The target is an Hpt protein from Roseibium, or possibly one domain of it: MAQSAAVRTADFPRTSPPIDLVQLATNTLGNRDLEIQVLQMFKSQASNMLARLIAEADRNEQKRLVHTMKGSARAIGAVTVAHECERAEQQLAGPDAPSFAKLQAAISLANAYIDDLTSS

The starting binder is a 119-residue nanobody: EVQLLESGGGLVQPGGSLRLSCAASGRTSGIFNMAWFRQAPGKERELVSEIFLGIYTDYADSVKGRFTISRDNSKNTLYLQMNSLKPEDTAVYYCNAESWDGGDFYEYWGQGTLVTVSS

The two are predicted to dock like this:
Amino acid sequence: MAQSAAVRTADFPRTSPPIDLVQLATNTLGNRDLEIQVLQMFKSQASNMLARLIAEADRNEQKRLVHTMKGSARAIGAVTVAHECERAEQQLAGPDAPSFAKLQAAISLANAYIDDLTSS
Amino acid sequence: EVQLLESGGGLVQPGGSLRLSCAASGRTSGIFNMAWFRQAPGKERELVSEIFLGIYTDYADSVKGRFTISRDNSKNTLYLQMNSLKPEDTAVYYCNAESWDGGDFYEYWGQGTLVTVSS
Repeated sequence: MAQSAAVRTADFPRTSPPIDLVQLATNTLGNRDLEIQVLQMFKSQASNMLARLIAEADRNEQKRLVHTMKGSARAIGAVTVAHECERAEQQLAGPDAPSFAKLQAAISLANAYIDDLTSS
Repeated sequence: EVQLLESGGGLVQPGGSLRLSCAASGRTSGIFNMAWFRQAPGKERELVSEIFLGIYTDYADSVKGRFTISRDNSKNTLYLQMNSLKPEDTAVYYCNAESWDGGDFYEYWGQGTLVTVSS
């Protein structure tokens, strides 16, 4: 109905969709069954992989986990997740303690979008 | 309990080509990434190439343009086509797979196949 709050819900700058569907289609050669399979593989593993990353104390193992997450994100077109993985890689290369909060948020949005795409 | 079996290594002259294979068997449905690593004598093992989720490939700078990773979707077999081989490519090449099973992450390695590039 009338939503005067529509002005107050003026979005923060819109982020890209959580999954770049053109990149996904390119990587899967337009094969719909393969698209669904790789999206489900990413969703089923992303939160567990993040939990392991957060709990891990060894910098080399953290780098390995972030590398794996970045590659998997790029495979399905999860562009924001991949970007946050690159940021985490840069933090891990330096002396500062890494922060994974933005990566966690990006994964949550990607997983919710995957649910919508696969008609959960 | 994934088993990885590499083959295709051998002796080749500089500039030559080889094709490595890695057959995956066992509980392969959870495999989400596969990779080739190599270890030269006296050096640490290094990543050569990866294929993520079976659909996205990446390469170490030292082999980019010369090596091609691929996967046969029907056979759980990973390949590495190596062209323009150089003596510095001499190494034992290892197949690697990453798998999720029951919410845990598992990593599997083959026993390796030797590639020697020598005149």

The site lies on the target's helices. The binder's CDR2 loop covers a largely nonpolar patch around target Val38, Met41 and Ala75, and extends to His67 and Arg74. CDR3 meets a more polar stretch that includes target Gln45, Asn48 and Arg64, while CDR1 touches Gln45 and Met49. Residues are numbered sequentially along each chain, without an antibody scheme.

All the structures and outcomes here are computed predictions, untested by experiment. Each design makes substitutions in the template, meaning the best binder so far.

## Design 1: Position 50

Is Glu50 to Leu beneficial, detrimental or neutral?

Prediction: Strongly detrimental. In the template, Glu50 of CDR2 rests against target His67 and hydrogen-bonds to it. Leucine cannot make that bond, which may be the problem, although the variant has no reliable bound structure to inspect.

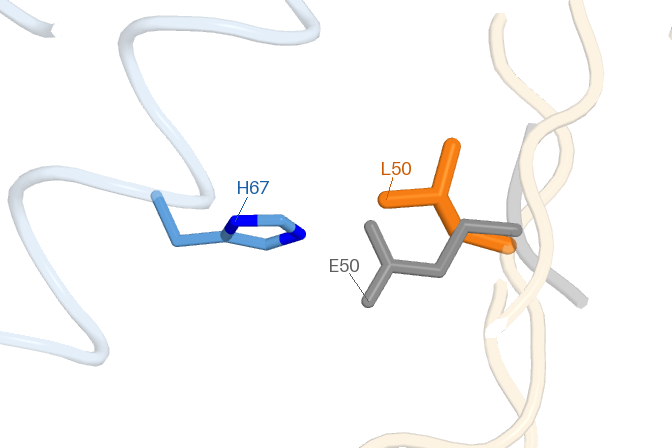
Glu50 to Leu beside target His67, with the old side chain in gray, the new one in orange and the target in blue. These views use one predicted model apiece and draw its polar contacts as dashes; the text goes by what most predictions agree on, which may be fewer bonds.

## Design 2: Positions 52, 56 and 105

Does the binder gain or lose affinity with Phe52 to Trp, Tyr56 to Glu and Phe105 to Gln?

Prediction: It loses much of its computed affinity and cannot be placed on the target with confidence. In the template, Phe52 covers target His67, Thr68, Gly71 and Ser72, Tyr56 lies against target Arg74 and Ala75, and Phe105 meets target Arg52 and Arg64. One ring grows and two vanish together, so the cause is unclear.

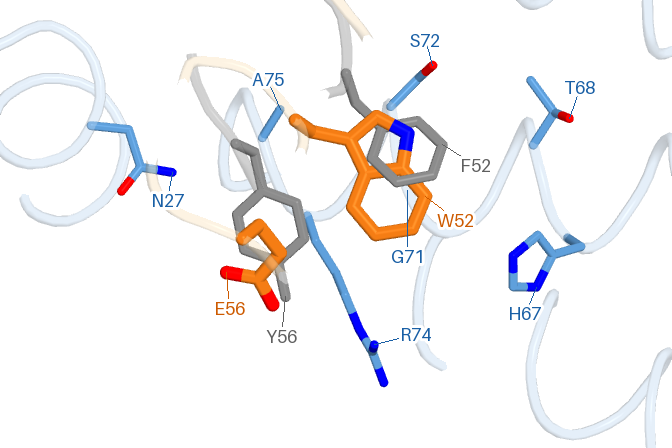
Phe52 to Trp and Tyr56 to Glu, with target His67, Gly71, Arg74 and Ala75.

## Design 3: Positions 56, 98 and 105

How would binding shift with Tyr56 to Phe, Glu98 to Asp and Phe105 to Asn?

Prediction: It is expected to weaken sharply. Phe56 keeps the tyrosine's contacts, but the shorter Asp98 in CDR3 loses a salt bridge to target Arg64 and a hydrogen bond to Thr68. Binder Asn105 trades the ring's packing for a hydrogen bond to target Asn48. These CDR3 losses plausibly outweigh a new salt bridge between binder Asp58 and target Arg74.

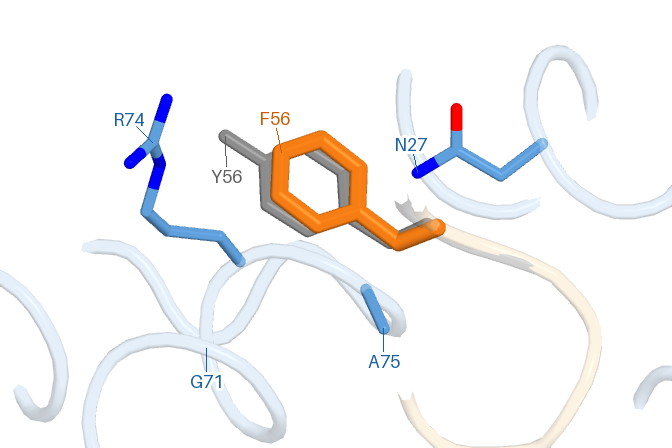
Tyr56 to Phe, with target Asn27, Gly71, Arg74 and Ala75.

## Design 4: Position 52

Which label fits Phe52 to Ala: beneficial, detrimental or neutral?

Prediction: Neutral. Alanine keeps only the contact with target Gly71, giving up His67, Thr68 and Ser72. Other contacts rearrange, including a new salt bridge from binder Asp58 to target Arg74. Either the ring contributes little or these shifts compensate. The template is unchanged.

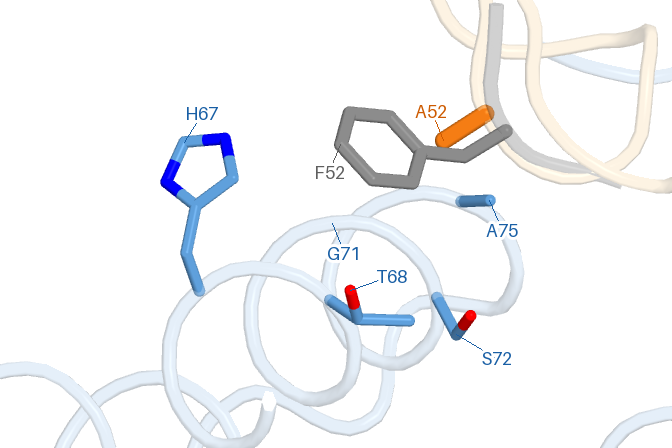
Phe52 to Ala, with target His67, Thr68, Gly71 and Ser72.

## Design 5: Position 56

Does Tyr56 to Arg raise or lower affinity?

Prediction: Modelled affinity falls steeply, and no convincing complex emerges. The tyrosine lies against target Arg74 and Ala75. Arginine removes that ring and would bring one positive charge beside another, and either effect could explain the loss.

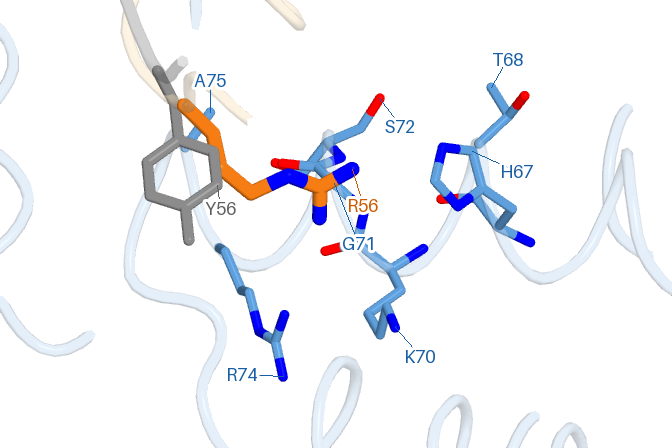
Tyr56 to Arg, overlaid on the template's pose near target Lys70, Arg74 and Ala75.

## Design 6: Position 53

What happens to binding if the template takes on Leu53 to Val?

Prediction: It is expected to become far weaker, with no dependable binding geometry. Leu53 reaches from CDR2 into a pocket lined by target Val38, Met41, Ser72 and Ala75. Valine is also hydrophobic, but it is shorter and branches next to the backbone, so it probably cannot fill that space.

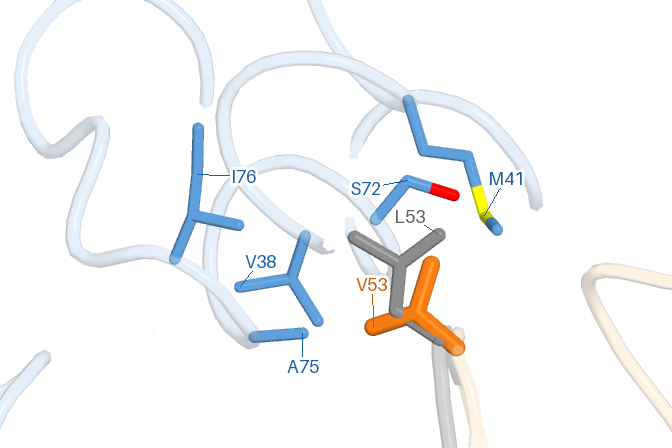
Leu53 to Val, with target Val38, Met41, Ser72 and Ala75.

## Design 7: Positions 30, 53 and 56

Taken together, are Gly30 to Leu, Leu53 to Val and Tyr56 to His helpful, harmful or neutral?

Prediction: Very harmful, leaving the binder's placement uncertain. Gly30 in CDR1 has no lasting target contact in the template. Val53 is already damaging alone and may be explanation enough, so little can be said about Leu30 or about putting histidine beside target Arg74.

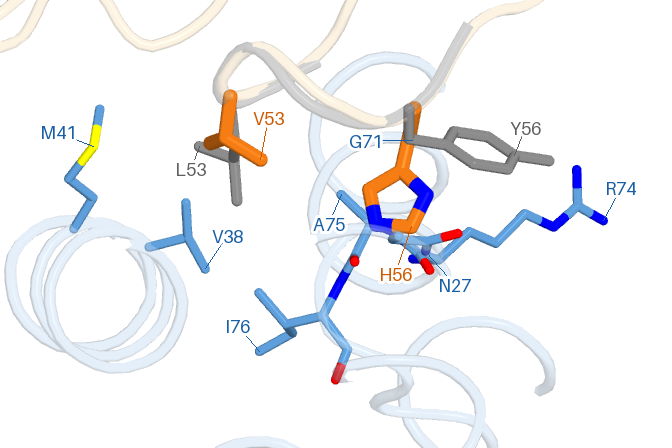
Leu53 to Val and Tyr56 to His, overlaid on the template's pose near target Val38, Met41, Arg74 and Ala75.

## Design 8: Positions 30, 53 and 98

Is affinity gained or lost with Gly30 to Ala, Leu53 to Asn and Glu98 to Pro?

Prediction: A large loss is computed, again without a trustworthy complex. Asn53 offers a polar amide to a mostly nonpolar pocket. Pro98 cannot form the salt bridge to target Arg64 and may distort CDR3. Either could be responsible, and the effect of Ala30 is unknown.

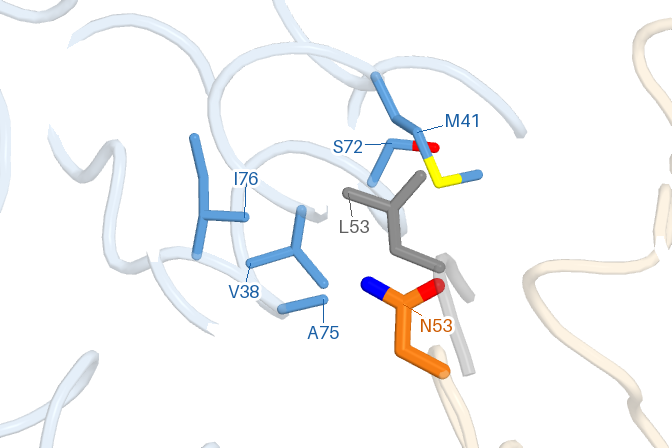
Leu53 to Asn, with target Val38, Met41, Ala75 and Ile76.

## Design 9: Position 100

How would binding respond to Trp100 to Phe?

Prediction: It is expected to strengthen. Trp100 in CDR3 touches target Gln45 and Asn48, and phenylalanine keeps both while adding Ser44. Nearby, binder Phe105 leaves target Arg64 and picks up Gln45 and Asn48. The smaller ring may let the loop settle more snugly against this helix. This design becomes the template.

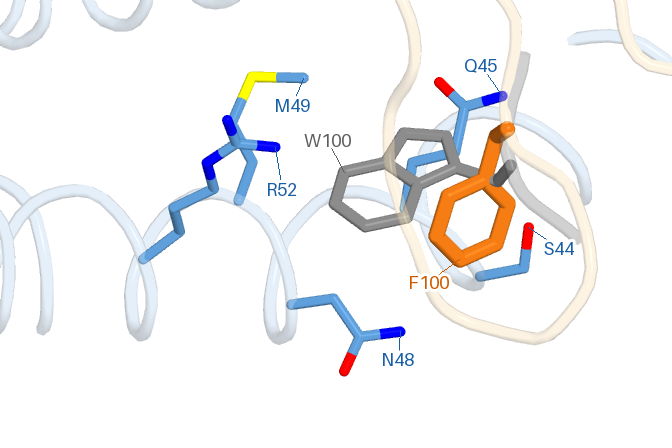
Trp100 to Phe, with target Ser44, Gln45 and Asn48.

## Design 10: Positions 53, 101 and 107

Is the combination of Leu53 to Tyr, Asp101 to Glu and Glu107 to Asp beneficial, detrimental or neutral?

Prediction: Neutral. Tyr53 keeps leucine's contacts, reaches target Phe42 and Ile76, and hydrogen-bonds to Gln45. In CDR3, position 101 makes no steady contact before or after, and Asp107 loses a glancing touch on target Arg64. The contacts do not explain why the fuller pocket brings no net gain. These substitutions are not kept.

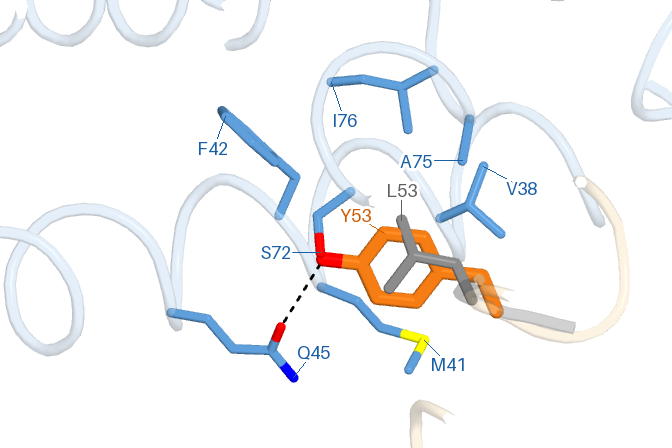
Leu53 to Tyr, with target Val38, Phe42, Gln45 and Ile76.

## Design 11: Positions 30, 32 and 98

Does affinity rise or fall with Gly30 to Ser, Phe32 to Tyr and Glu98 to Gly?

Prediction: Computed affinity falls. In CDR1, Ser30 stays out of steady contact, while Tyr32 holds on to target Met49 and Thr68 but loses Gln45. Binder Gly98 gives up the salt bridge to target Arg64 and the hydrogen bond to Thr68. That loss is a likely contributor, though it is not isolated here.

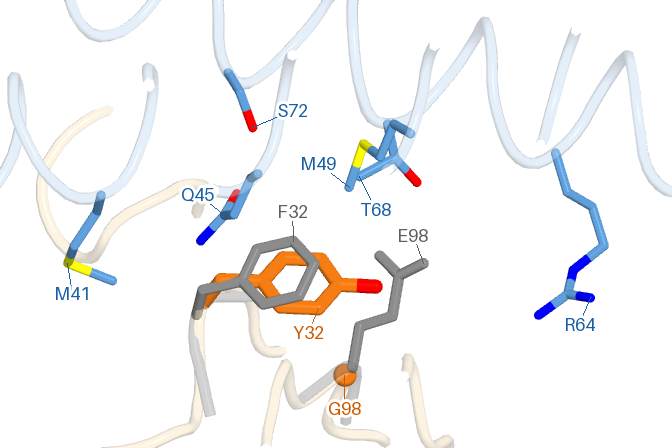
Phe32 to Tyr and Glu98 to Gly, with target Gln45, Met49, Arg64 and Thr68.

## Design 12: Positions 33, 53 and 101

How would binding change with Asn33 to Val, Leu53 to Tyr and Asp101 to Glu?

Prediction: It is expected to tighten. Tyr53 again extends to target Phe42 and Ile76 and hydrogen-bonds to Gln45, while the backbone of binder Gly103 bonds to target Asn48, as it also does in design 10. In CDR1, Asn33 only grazes target Thr68 and Ser72, and Val33 grazes just Thr68. Glu101 has no steady partner.

This design differs from design 10 only in having Val33 and retaining Glu107, so one or both presumably matter, though their faint contacts do not show how. All three substitutions enter the template.

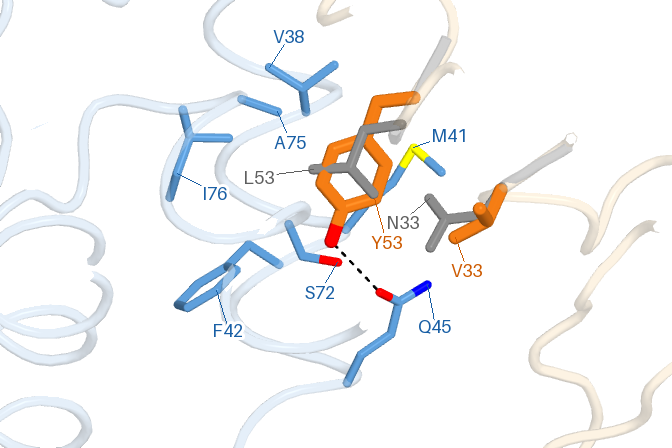
Leu53 to Tyr and Asn33 to Val, with target Phe42, Gln45, Ser72 and Ile76.

## Design 13: Position 53

Is the reversal Tyr53 to Leu beneficial, detrimental or neutral?

Prediction: Detrimental. Leucine still touches target Val38, Met41 and Ala75 but loses Phe42, Ser72, Ile76 and the hydrogen bond to Gln45. The bond from binder Gly103 to target Asn48 also disappears. This single substitution shows that tyrosine contributes in this template, probably through its reach and its hydroxyl group.

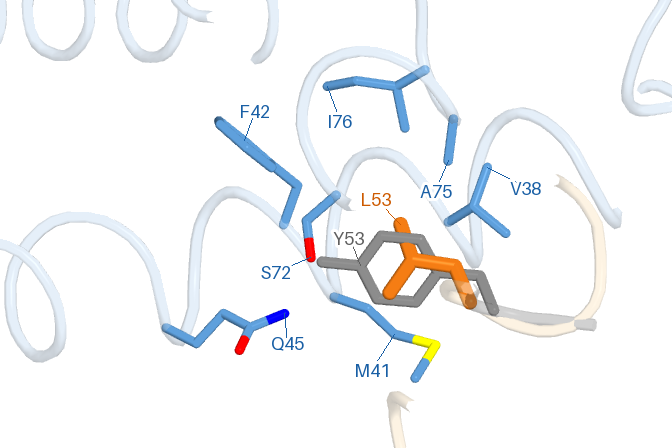
Tyr53 to Leu, with target Val38, Met41, Phe42 and Gln45.

## Design 14: Positions 32, 33 and 55

Does the binder gain or lose affinity with Phe32 to Trp, Val33 to Met and Ile55 to Glu?

Prediction: Modelled affinity drops heavily, and no credible bound arrangement remains. Ile55 in CDR2 sits against target Asn27, Leu34, Val38 and Ala75, a mostly nonpolar setting where a charge is probably costly. The bulkier CDR1 residues might also crowd the surface around target Thr68, and these effects cannot be separated.

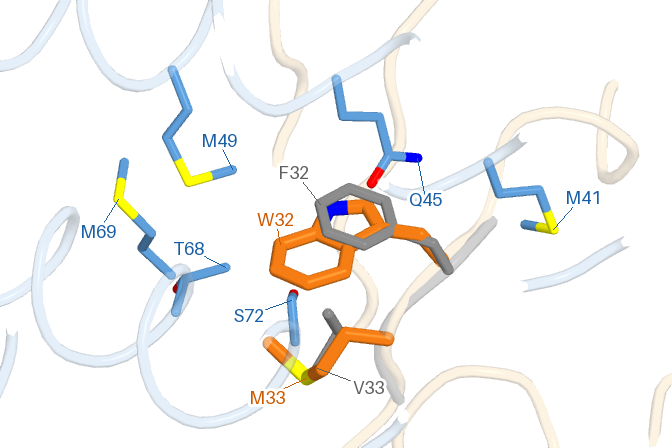
Phe32 to Trp and Val33 to Met, overlaid on the template's pose near target Gln45, Met49 and Thr68.

## Design 15: Position 100

What would Phe100 to Ile do to binding?

Prediction: Binding is expected to weaken greatly. Isoleucine retains target Gln45 but loses Ser44 and Asn48, and binder Phe105 also slips off target Gln45 and Asn48. A flat ring seems to cover this helix and support its neighbor better than a branched side chain does.

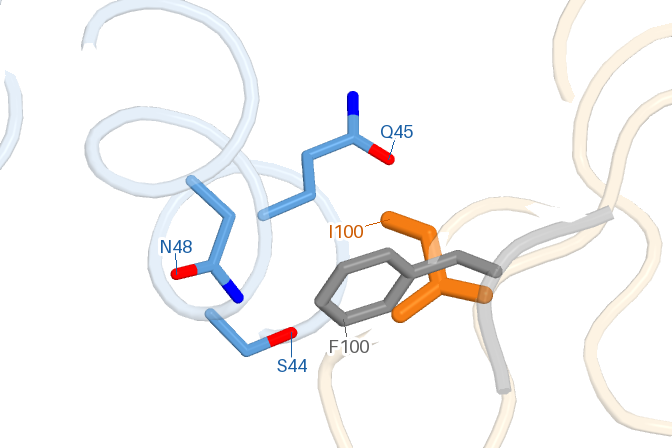
Phe100 to Ile, with target Ser44, Gln45 and Asn48.

## Design 16: Position 52

Does Phe52 to His count as beneficial, detrimental or neutral?

Prediction: Neutral. Histidine keeps the contacts with target Thr68 and Gly71 and adds hydrogen bonds to the side chain and backbone of Ser72. Binder Glu107 also gains a salt bridge to target Arg64. The new bonds may only repay the cost of taking polar groups out of water. The template keeps Phe52.

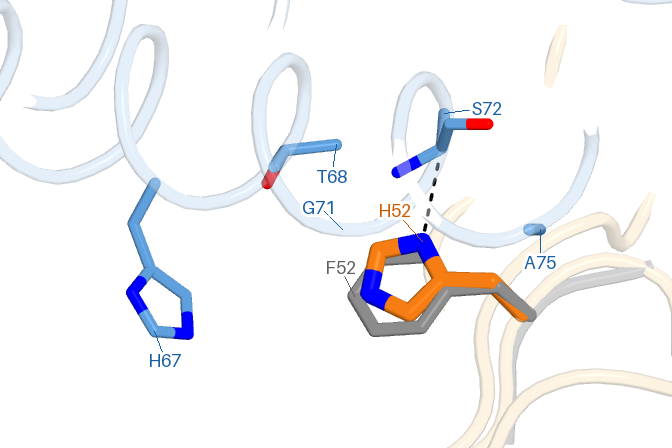
Phe52 to His, with target Thr68, Gly71 and Ser72.

## What this target wants

The best binder overall is design 12, which is predicted to bind far better than the start and has a confidently modelled interface. It carries Asn33 to Val, Leu53 to Tyr, Trp100 to Phe and Asp101 to Glu.

Its sequence is: EVQLLESGGGLVQPGGSLRLSCAASGRTSGIFVMAWFRQAPGKERELVSEIFYGIYTDYADSVKGRFTISRDNSKNTLYLQMNSLKPEDTAVYYCNAESFEGGDFYEYWGQGTLVTVSS

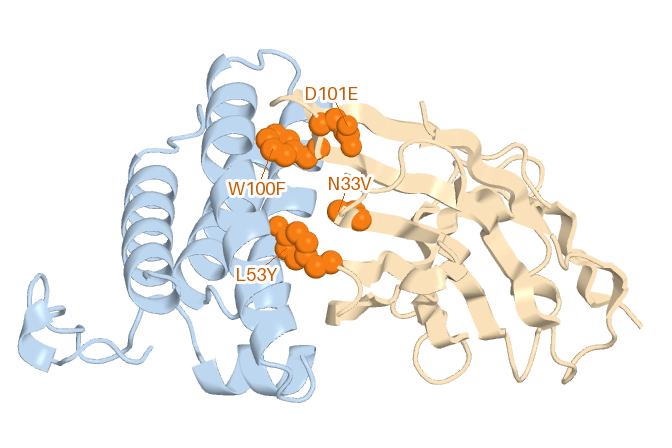
The whole final complex, with the target in pale blue, the binder in pale orange and the side chains that differ from the start as orange spheres.

The predictions favor two aromatic anchors on the binder. At position 53, tyrosine fills the pocket around target Val38, Met41, Phe42 and Ile76 and bonds to Gln45. At position 100, phenylalanine suits target Ser44, Gln45 and Asn48 better than tryptophan and far better than isoleucine.

Around these anchors, they favor keeping Glu50 against target His67 and the Tyr56 ring against target Arg74. Binder Glu98, which pairs with target Arg64, and the hydrophobic Phe32, Ile55 and Phe105 also look worth keeping, though that evidence comes only from combined substitutions. Position 52 is tolerant, accepting alanine or histidine with little predicted change.

The clearest things to avoid are a short branched side chain at 53, a positive charge at 56, a nonpolar replacement for Glu50 and loss of the ring at 100.